# Substitutions in a nanobody designed against Cas2

The target was the CRISPR-associated endoribonuclease Cas2.

Target sequence: MILISYDIQDDKLRTKFSKYIKRFGHRLQYSVYEIDNSERILDNIITDINNNFMDKFSEADSVLIIKLSKTCDVIRMGYAIHEESDIVIV

Starting nanobody, numbered sequentially along its chain: QLQLVESGGGLVQAGGSMRLSCAASGTSGIILMGWHRQAPGKQRELVARIFDGEPYYDDSVKGRFTISRDNTKNTVYLQMNSLKVEDTAVYYCAAVLMLTGGLVITLRKYWGQGTQVTVSS

The two are predicted to dock like this:
Amino acid sequence: MILISYDIQDDKLRTKFSKYIKRFGHRLQYSVYEIDNSERILDNIITDINNNFMDKFSEADSVLIIKLSKTCDVIRMGYAIHEESDIVIV
Amino acid sequence: QLQLVESGGGLVQAGGSMRLSCAASGTSGIILMGWHRQAPGKQRELVARIFDGEPYYDDSVKGRFTISRDNTKNTVYLQMNSLKVEDTAVYYCAAVLMLTGGLVITLRKYWGQGTQVTVSS
């Protein structure tokens, strides 16, 4: 599993970036996405970020990519799960 | 911390040529280097960048400007030919640093302080 987290200050740029990342995986929460553990997909994402997004980043903007093992545990708490899952935990 | 130092700016006549240099110090892992410019009263805009040996140019500078990189020196160059008055701006070096530590990859953008290019008619 690969996690992608981003901190992008400009609202329009952040929206464009989120629409792009949604093509490859599922949102865990705002600005945090889970994608399949594929080096090919990851290389394509890094290439696209550099070609289409990094020229618009300020020094306050960043992208964080975390490669997680298949044995990692992911714990979600709260009711932030929404549009991709449409699950309400009561 | 990554530091970017621009050099080579100044005054030039329209139709003339100028070469900018930007040296990166402080680390390896720079995957992209490039140039942006900011004219008075305008937003900073991309001029050219080089990523994985592949250059990209804004349409306004294609055929006139050439970007190149010396990876052994972590230095990027911008050869500017057939300069126009509208090329007048502060030119900023930019770099993208890819930090790889264990399981984590971080992409950060860094900027130089800028060098003035003035094209007189």

All structures and binding outcomes described here were predicted by computation rather than measured.

## Leu107→Ile

With Leu107→Ile, predicted binding suffered relative to the starting design. Leu107, in the binder's CDR3, had formed a backbone hydrogen bond with target Val63, and the mutant could not be placed reliably on Cas2. Isoleucine offers the same backbone groups but branches closer to the main chain, so side-chain shape was the likely problem. The starting design remained the current lead.

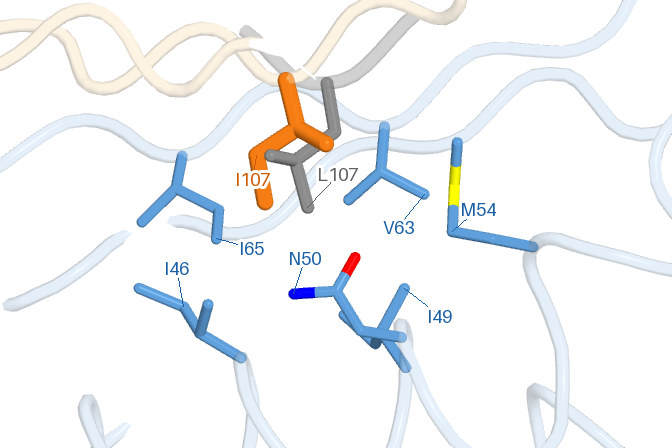
Leu107→Ile, with the old side chain in gray, the new one in orange, and target residues including Ile49 and Val63 in blue. Dashes in these pictures mark polar contacts in a single prediction; a bond that most other predictions lack is treated as absent in the text.

## Ile31→Leu and Leu32→Phe

The mutant combining Ile31→Leu and Leu32→Phe was predicted to bind less tightly than the current lead. In CDR1, Leu32 had rested against target Asn50, which Ile31 only grazed. A phenyl ring may have been too bulky beside this helix, but no dependable complex emerged and neither substitution was tested separately. Both were dropped.

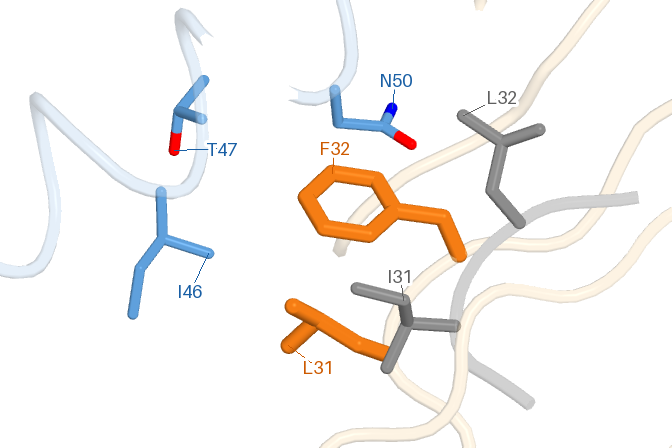
Ile31→Leu and Leu32→Phe beside target Ile46, Thr47 and Asn50.

## Leu103→Gly and Lys109→Asn

For Leu103→Gly with Lys109→Asn, computed binding strength seemed lower than for the current lead, which was kept. In CDR3, Leu103 had paired its backbone with target Lys67, while Lys109 lay against target Met54 and Phe57 and hydrogen-bonded to the Met54 backbone. The mutant's position was uncertain. Glycine may have loosened the loop, or asparagine may have lacked lysine's reach.

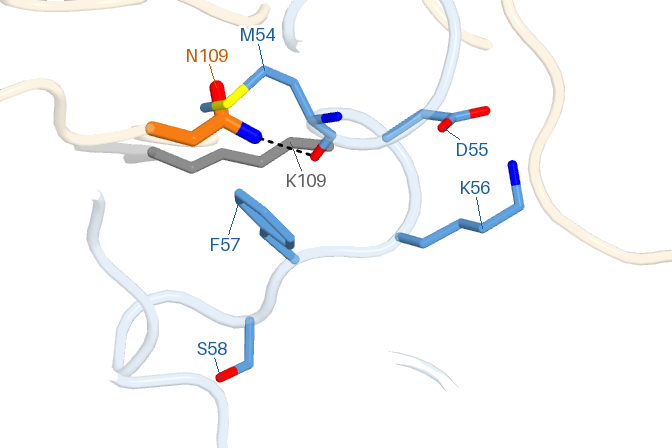
Lys109→Asn with the target segment from Met54 to Ser58.

## Leu103→Asp

The consequence of Leu103→Asp was an improvement in predicted binding. Aspartate preserved the backbone hydrogen bond to target Lys67 and also packed against that residue, plausibly because a negative side chain suited the nearby positive charge. Elsewhere, binder Phe51 gained contact with target Asn51, and binder Leu107 with target Ile49. This mutant became the current lead.

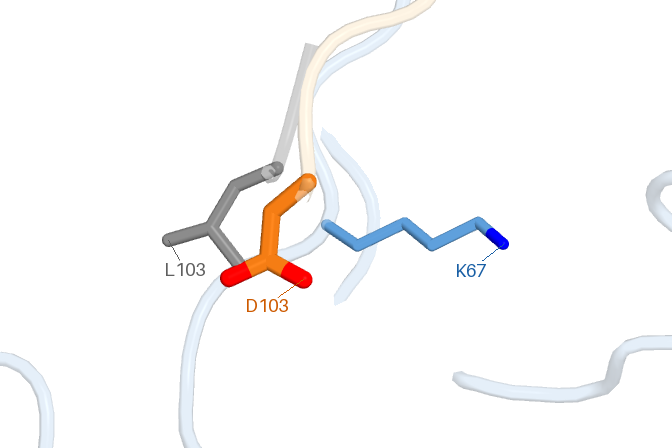
Leu103→Asp next to target Lys67.

## Arg108→Lys and Lys109→Leu

In the case of Arg108→Lys with Lys109→Leu, modelled binding suffered greatly. Binder Arg108 had leaned on target Ser62, and Lys109 on target Met54 and Phe57. Leucine could not replace lysine's side-chain hydrogen bond to the Met54 backbone, a possible reason why no clear binding mode was found, although either change could have contributed. The pair was rejected.

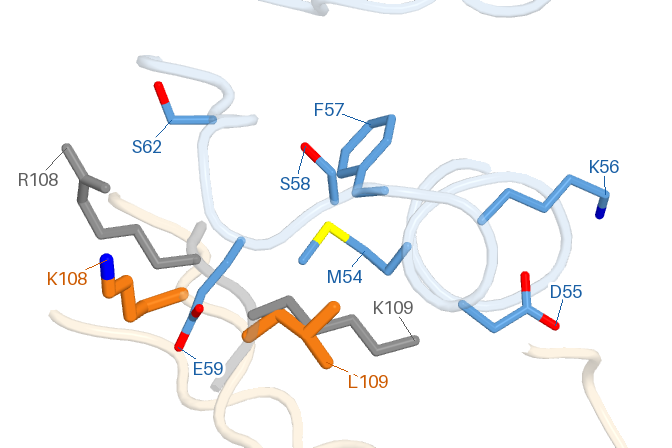
Arg108→Lys and Lys109→Leu among target residues including Met54, Phe57, Glu59 and Ser62.

## Met98→Leu

Taken alone, Met98→Leu was expected to give far looser binding than the current lead, and it was discarded. Met98 in CDR3 had only brushed target Ile46, and the mutant yielded no trustworthy complex. So light a contact did not explain so large a loss.

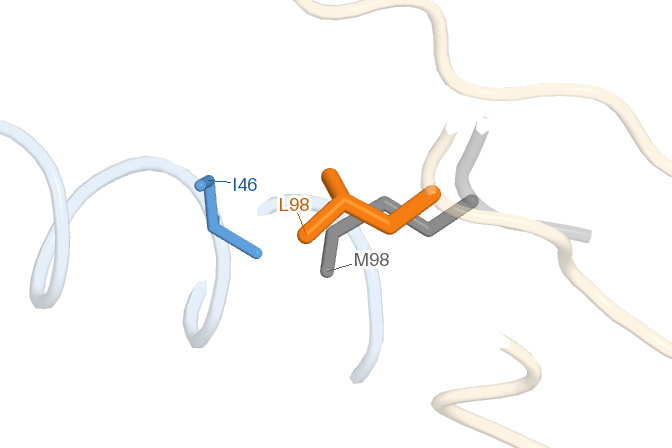
Met98→Leu near target Ile46.

## Phe51→Ser and Val104→Leu

Predicted binding strength for Phe51→Ser with Val104→Leu seemed much lower than for the current lead. The CDR2 ring of Phe51 had covered target Thr47, Asn50 and Asn51, while Val104 in CDR3 met target Leu64 and Ile66. Serine removed most of that covering surface, and leucine favors strand geometry less than valine does. Either might explain the poorly defined complex, and neither was kept.

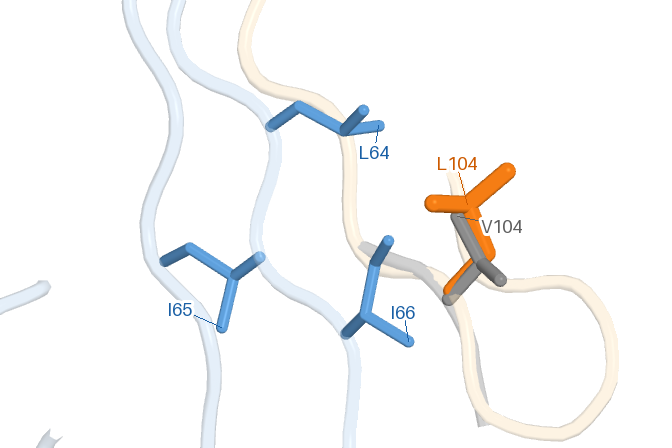
Val104→Leu alongside target Leu64, Ile65 and Ile66.

## Phe51→Glu and Thr106→Ser

Phe51→Glu and Thr106→Ser together worsened computed binding sharply. Thr106 in CDR3 had made only glancing contact with target Val63 and Leu64, whereas binder Phe51 lay across the helix at target Thr47, Asn50 and Asn51. Losing the ring was a plausible cost, but the paired change and unresolved placement left this unproven. The current lead stood.

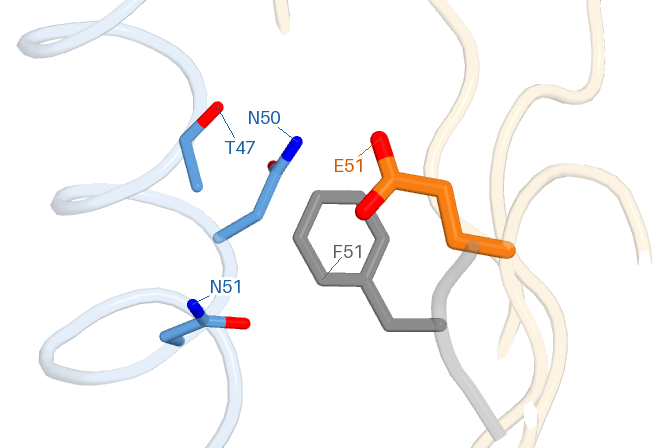
Phe51→Glu facing target Thr47, Asn50 and Asn51.

## Leu32→Pro and Arg49→Leu

As for Leu32→Pro with Arg49→Leu, predicted binding suffered severely. Binder Leu32 had contacted target Asn50, and Arg49 in CDR2 had hydrogen-bonded to target Asn51. A leucine side chain cannot make that bond, and proline may have distorted CDR1. The mutant had no reliable orientation on the target and was set aside.

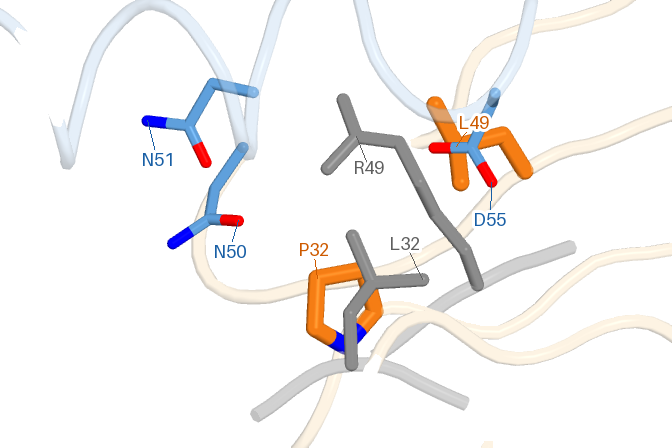
Leu32→Pro and Arg49→Leu with target Asn50, Asn51 and Asp55.

## Asp103→Gly and Lys109→Leu

The mutant carrying Asp103→Gly and Lys109→Leu was predicted to bind much less tightly than the current lead. It gave up both the acidic side chain beside target Lys67 and the amine that had bonded to the backbone of target Met54. Weakening CDR3 at two points may have been why no convincing complex formed. Asp103 and Lys109 were retained.

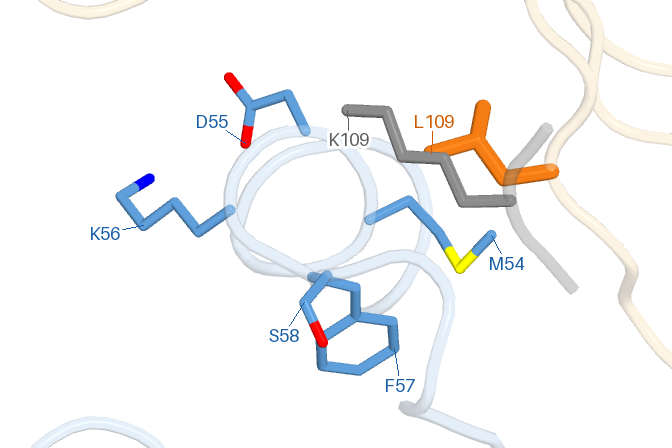
Lys109→Leu beside target Met54 through Ser58.

## Arg49→Asn and Lys109→Arg

For Arg49→Asn with Lys109→Arg, modelled affinity seemed far below that of the current lead, which stayed in place. Asparagine may have been too short to reach target Asn51 as Arg49 had. Arginine kept the charge at binder position 109, but its broader tip may have fitted poorly by target Met54 and Phe57. The mutant's placement was too doubtful to distinguish these explanations.

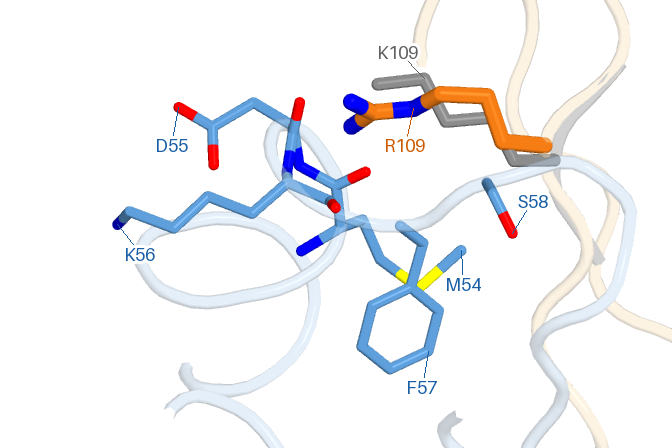
Lys109→Arg near target Met54 through Ser58, with the mutant superimposed on the earlier design's pose.

## Ile105→Phe and Arg108→Leu

The result of Ile105→Phe with Arg108→Leu was a steep fall in predicted binding. Ile105 in CDR3 had paired its backbone with target Ile65, and Arg108 had touched target Ser62. A larger ring could have disturbed the strand pairing, and leucine removed a charge near target Glu59. The new contacts could not be established, and neither substitution was carried forward.

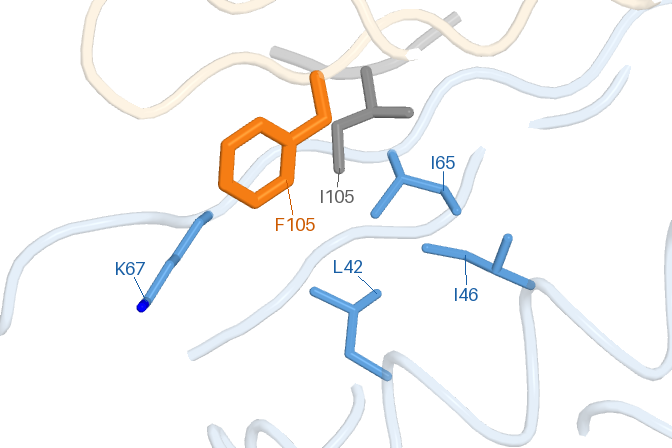
Ile105→Phe among target Leu42, Ile46, Ile65 and Lys67.

## Phe51→Tyr and Lys109→Leu

With Phe51→Tyr and Lys109→Leu, computed binding suffered heavily, leaving the current lead unchanged. Tyrosine conserved the ring that had lain on target Thr47, Asn50 and Asn51, whereas leucine lacked the donor for the bond to target Met54. No secure placement was obtained. The other losses involving Lys109→Leu cast suspicion on it, though none isolated it.

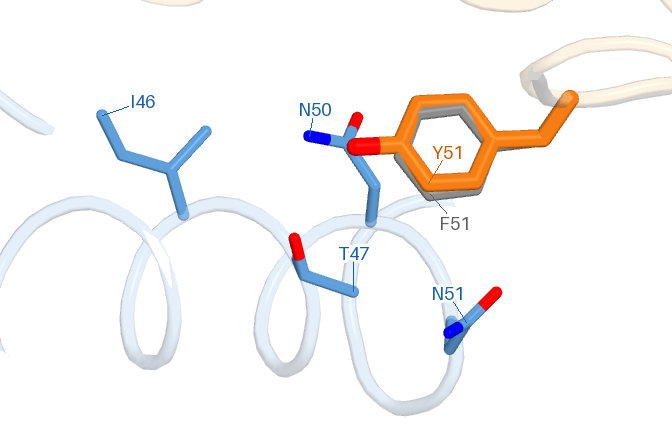
Phe51→Tyr by target Ile46, Thr47, Asn50 and Asn51, with the mutant overlaid on the earlier design's pose.

## Ile31→Phe and Leu107→Gly

Taken together, Ile31→Phe and Leu107→Gly were expected to give far weaker binding than the current lead. Binder Ile31 had scarcely reached target Asn50, but Leu107 had both nestled against target Ile49 and bonded to the backbone of target Val63. Glycine probably left a gap and a more flexible strand, though the added ring in CDR1 could also have interfered. The complex was ill defined, and the pair was dropped.

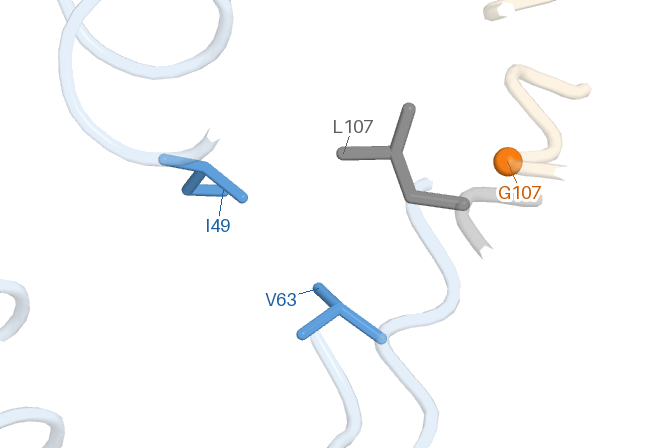
Leu107→Gly opposite target Ile49 and Val63.

## Leu107→Phe

Predicted binding strength for Leu107→Phe seemed far lower than for the current lead, so leucine stayed. The former contacts with target Ile49 and Val63 gave way to an uncertain arrangement. Since isoleucine and phenylalanine each lost as single substitutions, this site appeared to need leucine's size and shape as well as its hydrophobicity.

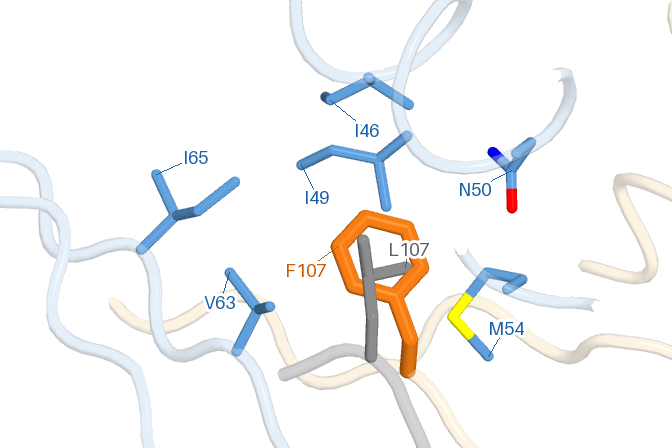
Leu107→Phe amid target residues including Ile46, Ile49, Met54 and Val63.

## Asp52→Arg and Val96→Gly

The consequence of Asp52→Arg with Val96→Gly was a large improvement in predicted binding. Asp52 in CDR2 had lacked a consistent partner, but arginine formed a salt bridge with target Asp43 and a hydrogen bond with target Thr47. In CDR3, Gly96 only skimmed target Met54, against which valine had packed. Binder Leu32 now met Met54, and Leu107 packed against target Val63, while Val104 lost contact with target Ile66.

The new charge pairing offered the simplest explanation, although the room left by glycine may also have helped. Both substitutions joined Asp103 in the current lead.

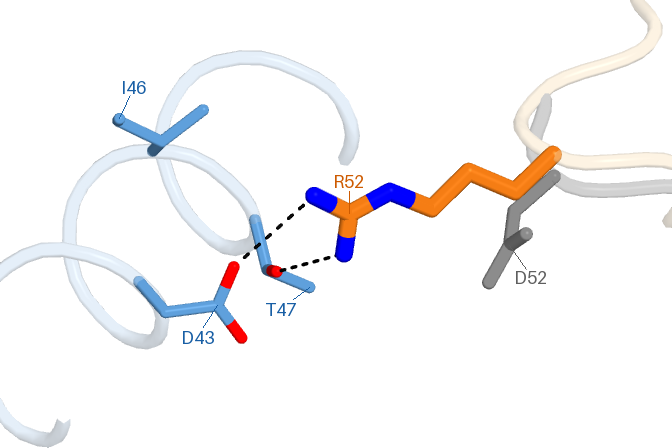
Asp52→Arg with target Asp43, Ile46 and Thr47.

## Phe51→Tyr and Lys109→Leu in the Arg52 and Gly96 background

When Phe51→Tyr and Lys109→Leu were made in the new current lead, modelled binding again suffered greatly. Binder Phe51 had still covered target Thr47, Asn50 and Asn51, and Lys109 had still engaged target Met54 and Phe57. The mutant could not be positioned with confidence, suggesting that the recent gains did not compensate for this pair. It was again rejected.

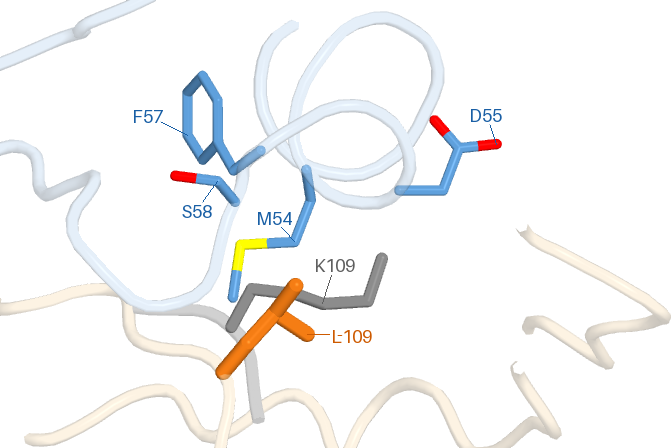
Lys109→Leu next to target Met54, Asp55, Phe57 and Ser58.

## Arg49→Leu and Leu107→Thr

The mutant with Arg49→Leu and Leu107→Thr was predicted to bind far less tightly than the current lead. In that lead, Arg49 formed a salt bridge with target Asp55, and Leu107 sat against target Ile49 and Val63. Removing the charge, or putting a small polar residue in a hydrophobic site, could each explain the lack of a settled complex. Neither change was kept.

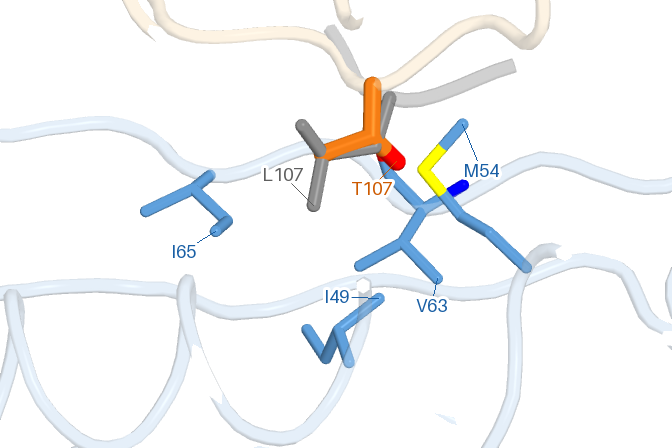
Leu107→Thr near target Ile49, Met54, Val63 and Ile65.

## Leu32→Ser and Phe51→Tyr

For Leu32→Ser with Phe51→Tyr, computed binding strength seemed higher than for the current lead. Ser32 exchanged leucine's packing against target Asn50 and Met54 for a hydrogen bond to Asn50. Tyr51 kept the ring's contacts and added a hydrogen bond to target Thr47. Binder Leu107 gained contact with target Ile46, and framework Trp111 with target Asp55. In return, binder Leu46 left Asp55, and Arg52 and Lys109 lost their hydrogen bonds to target Thr47 and Met54, respectively.

The hydroxyl groups plausibly suited this polar helix face, though their separate effects were unknown. Tyrosine's acceptance here pointed further to Lys109→Leu as the earlier liability. Both substitutions were carried forward.

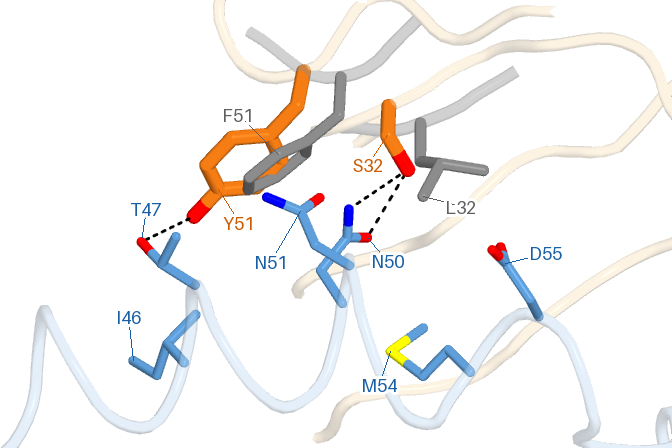
Leu32→Ser and Phe51→Tyr along target residues including Thr47, Asn50, Asn51 and Met54.

## The resulting design and the preferences of Cas2

The best design overall combined Leu32→Ser, Phe51→Tyr, Asp52→Arg, Val96→Gly and Leu103→Asp. Its interface was modelled with confidence, and its predicted binding far exceeded that of the start.

Final sequence: QLQLVESGGGLVQAGGSMRLSCAASGTSGIISMGWHRQAPGKQRELVARIYRGEPYYDDSVKGRFTISRDNTKNTVYLQMNSLKVEDTAVYYCAAGLMLTGGDVITLRKYWGQGTQVTVSS

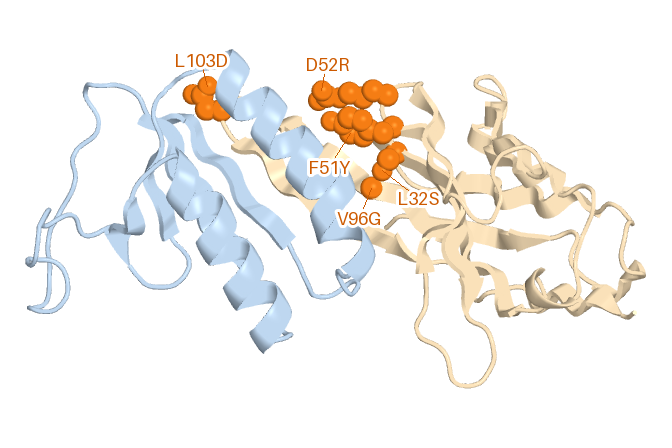
The whole final complex, with Cas2 in pale blue, the nanobody in pale orange, and side chains differing from the start as orange spheres.

The predictions favored a CDR3 whose backbone, at positions 103, 105 and 107, paired with the target strand at Lys67, Ile65 and Val63. Single substitutions supported aspartate at 103 beside target Lys67, methionine at 98 against target Ile46, and leucine at 107 among target Ile46, Ile49, Met54 and Val63.

Along the target's helical surface, the evidence came from paired substitutions. It favored a small hydroxyl side chain at binder position 32 for target Asn50, an aromatic ring with a hydroxyl at 51 for target Thr47, and arginine at 52 for target Asp43, accompanied by glycine at 96. Binder Arg49 and Lys109 supplied long, positive side chains that both formed salt bridges with target Asp55 in the final complex.

The clearest changes to avoid were reshaping binder Leu107 and exchanging Met98 for leucine. Every mutant that replaced Arg49 or Lys109, or removed the ring at position 51, was also predicted to bind more weakly.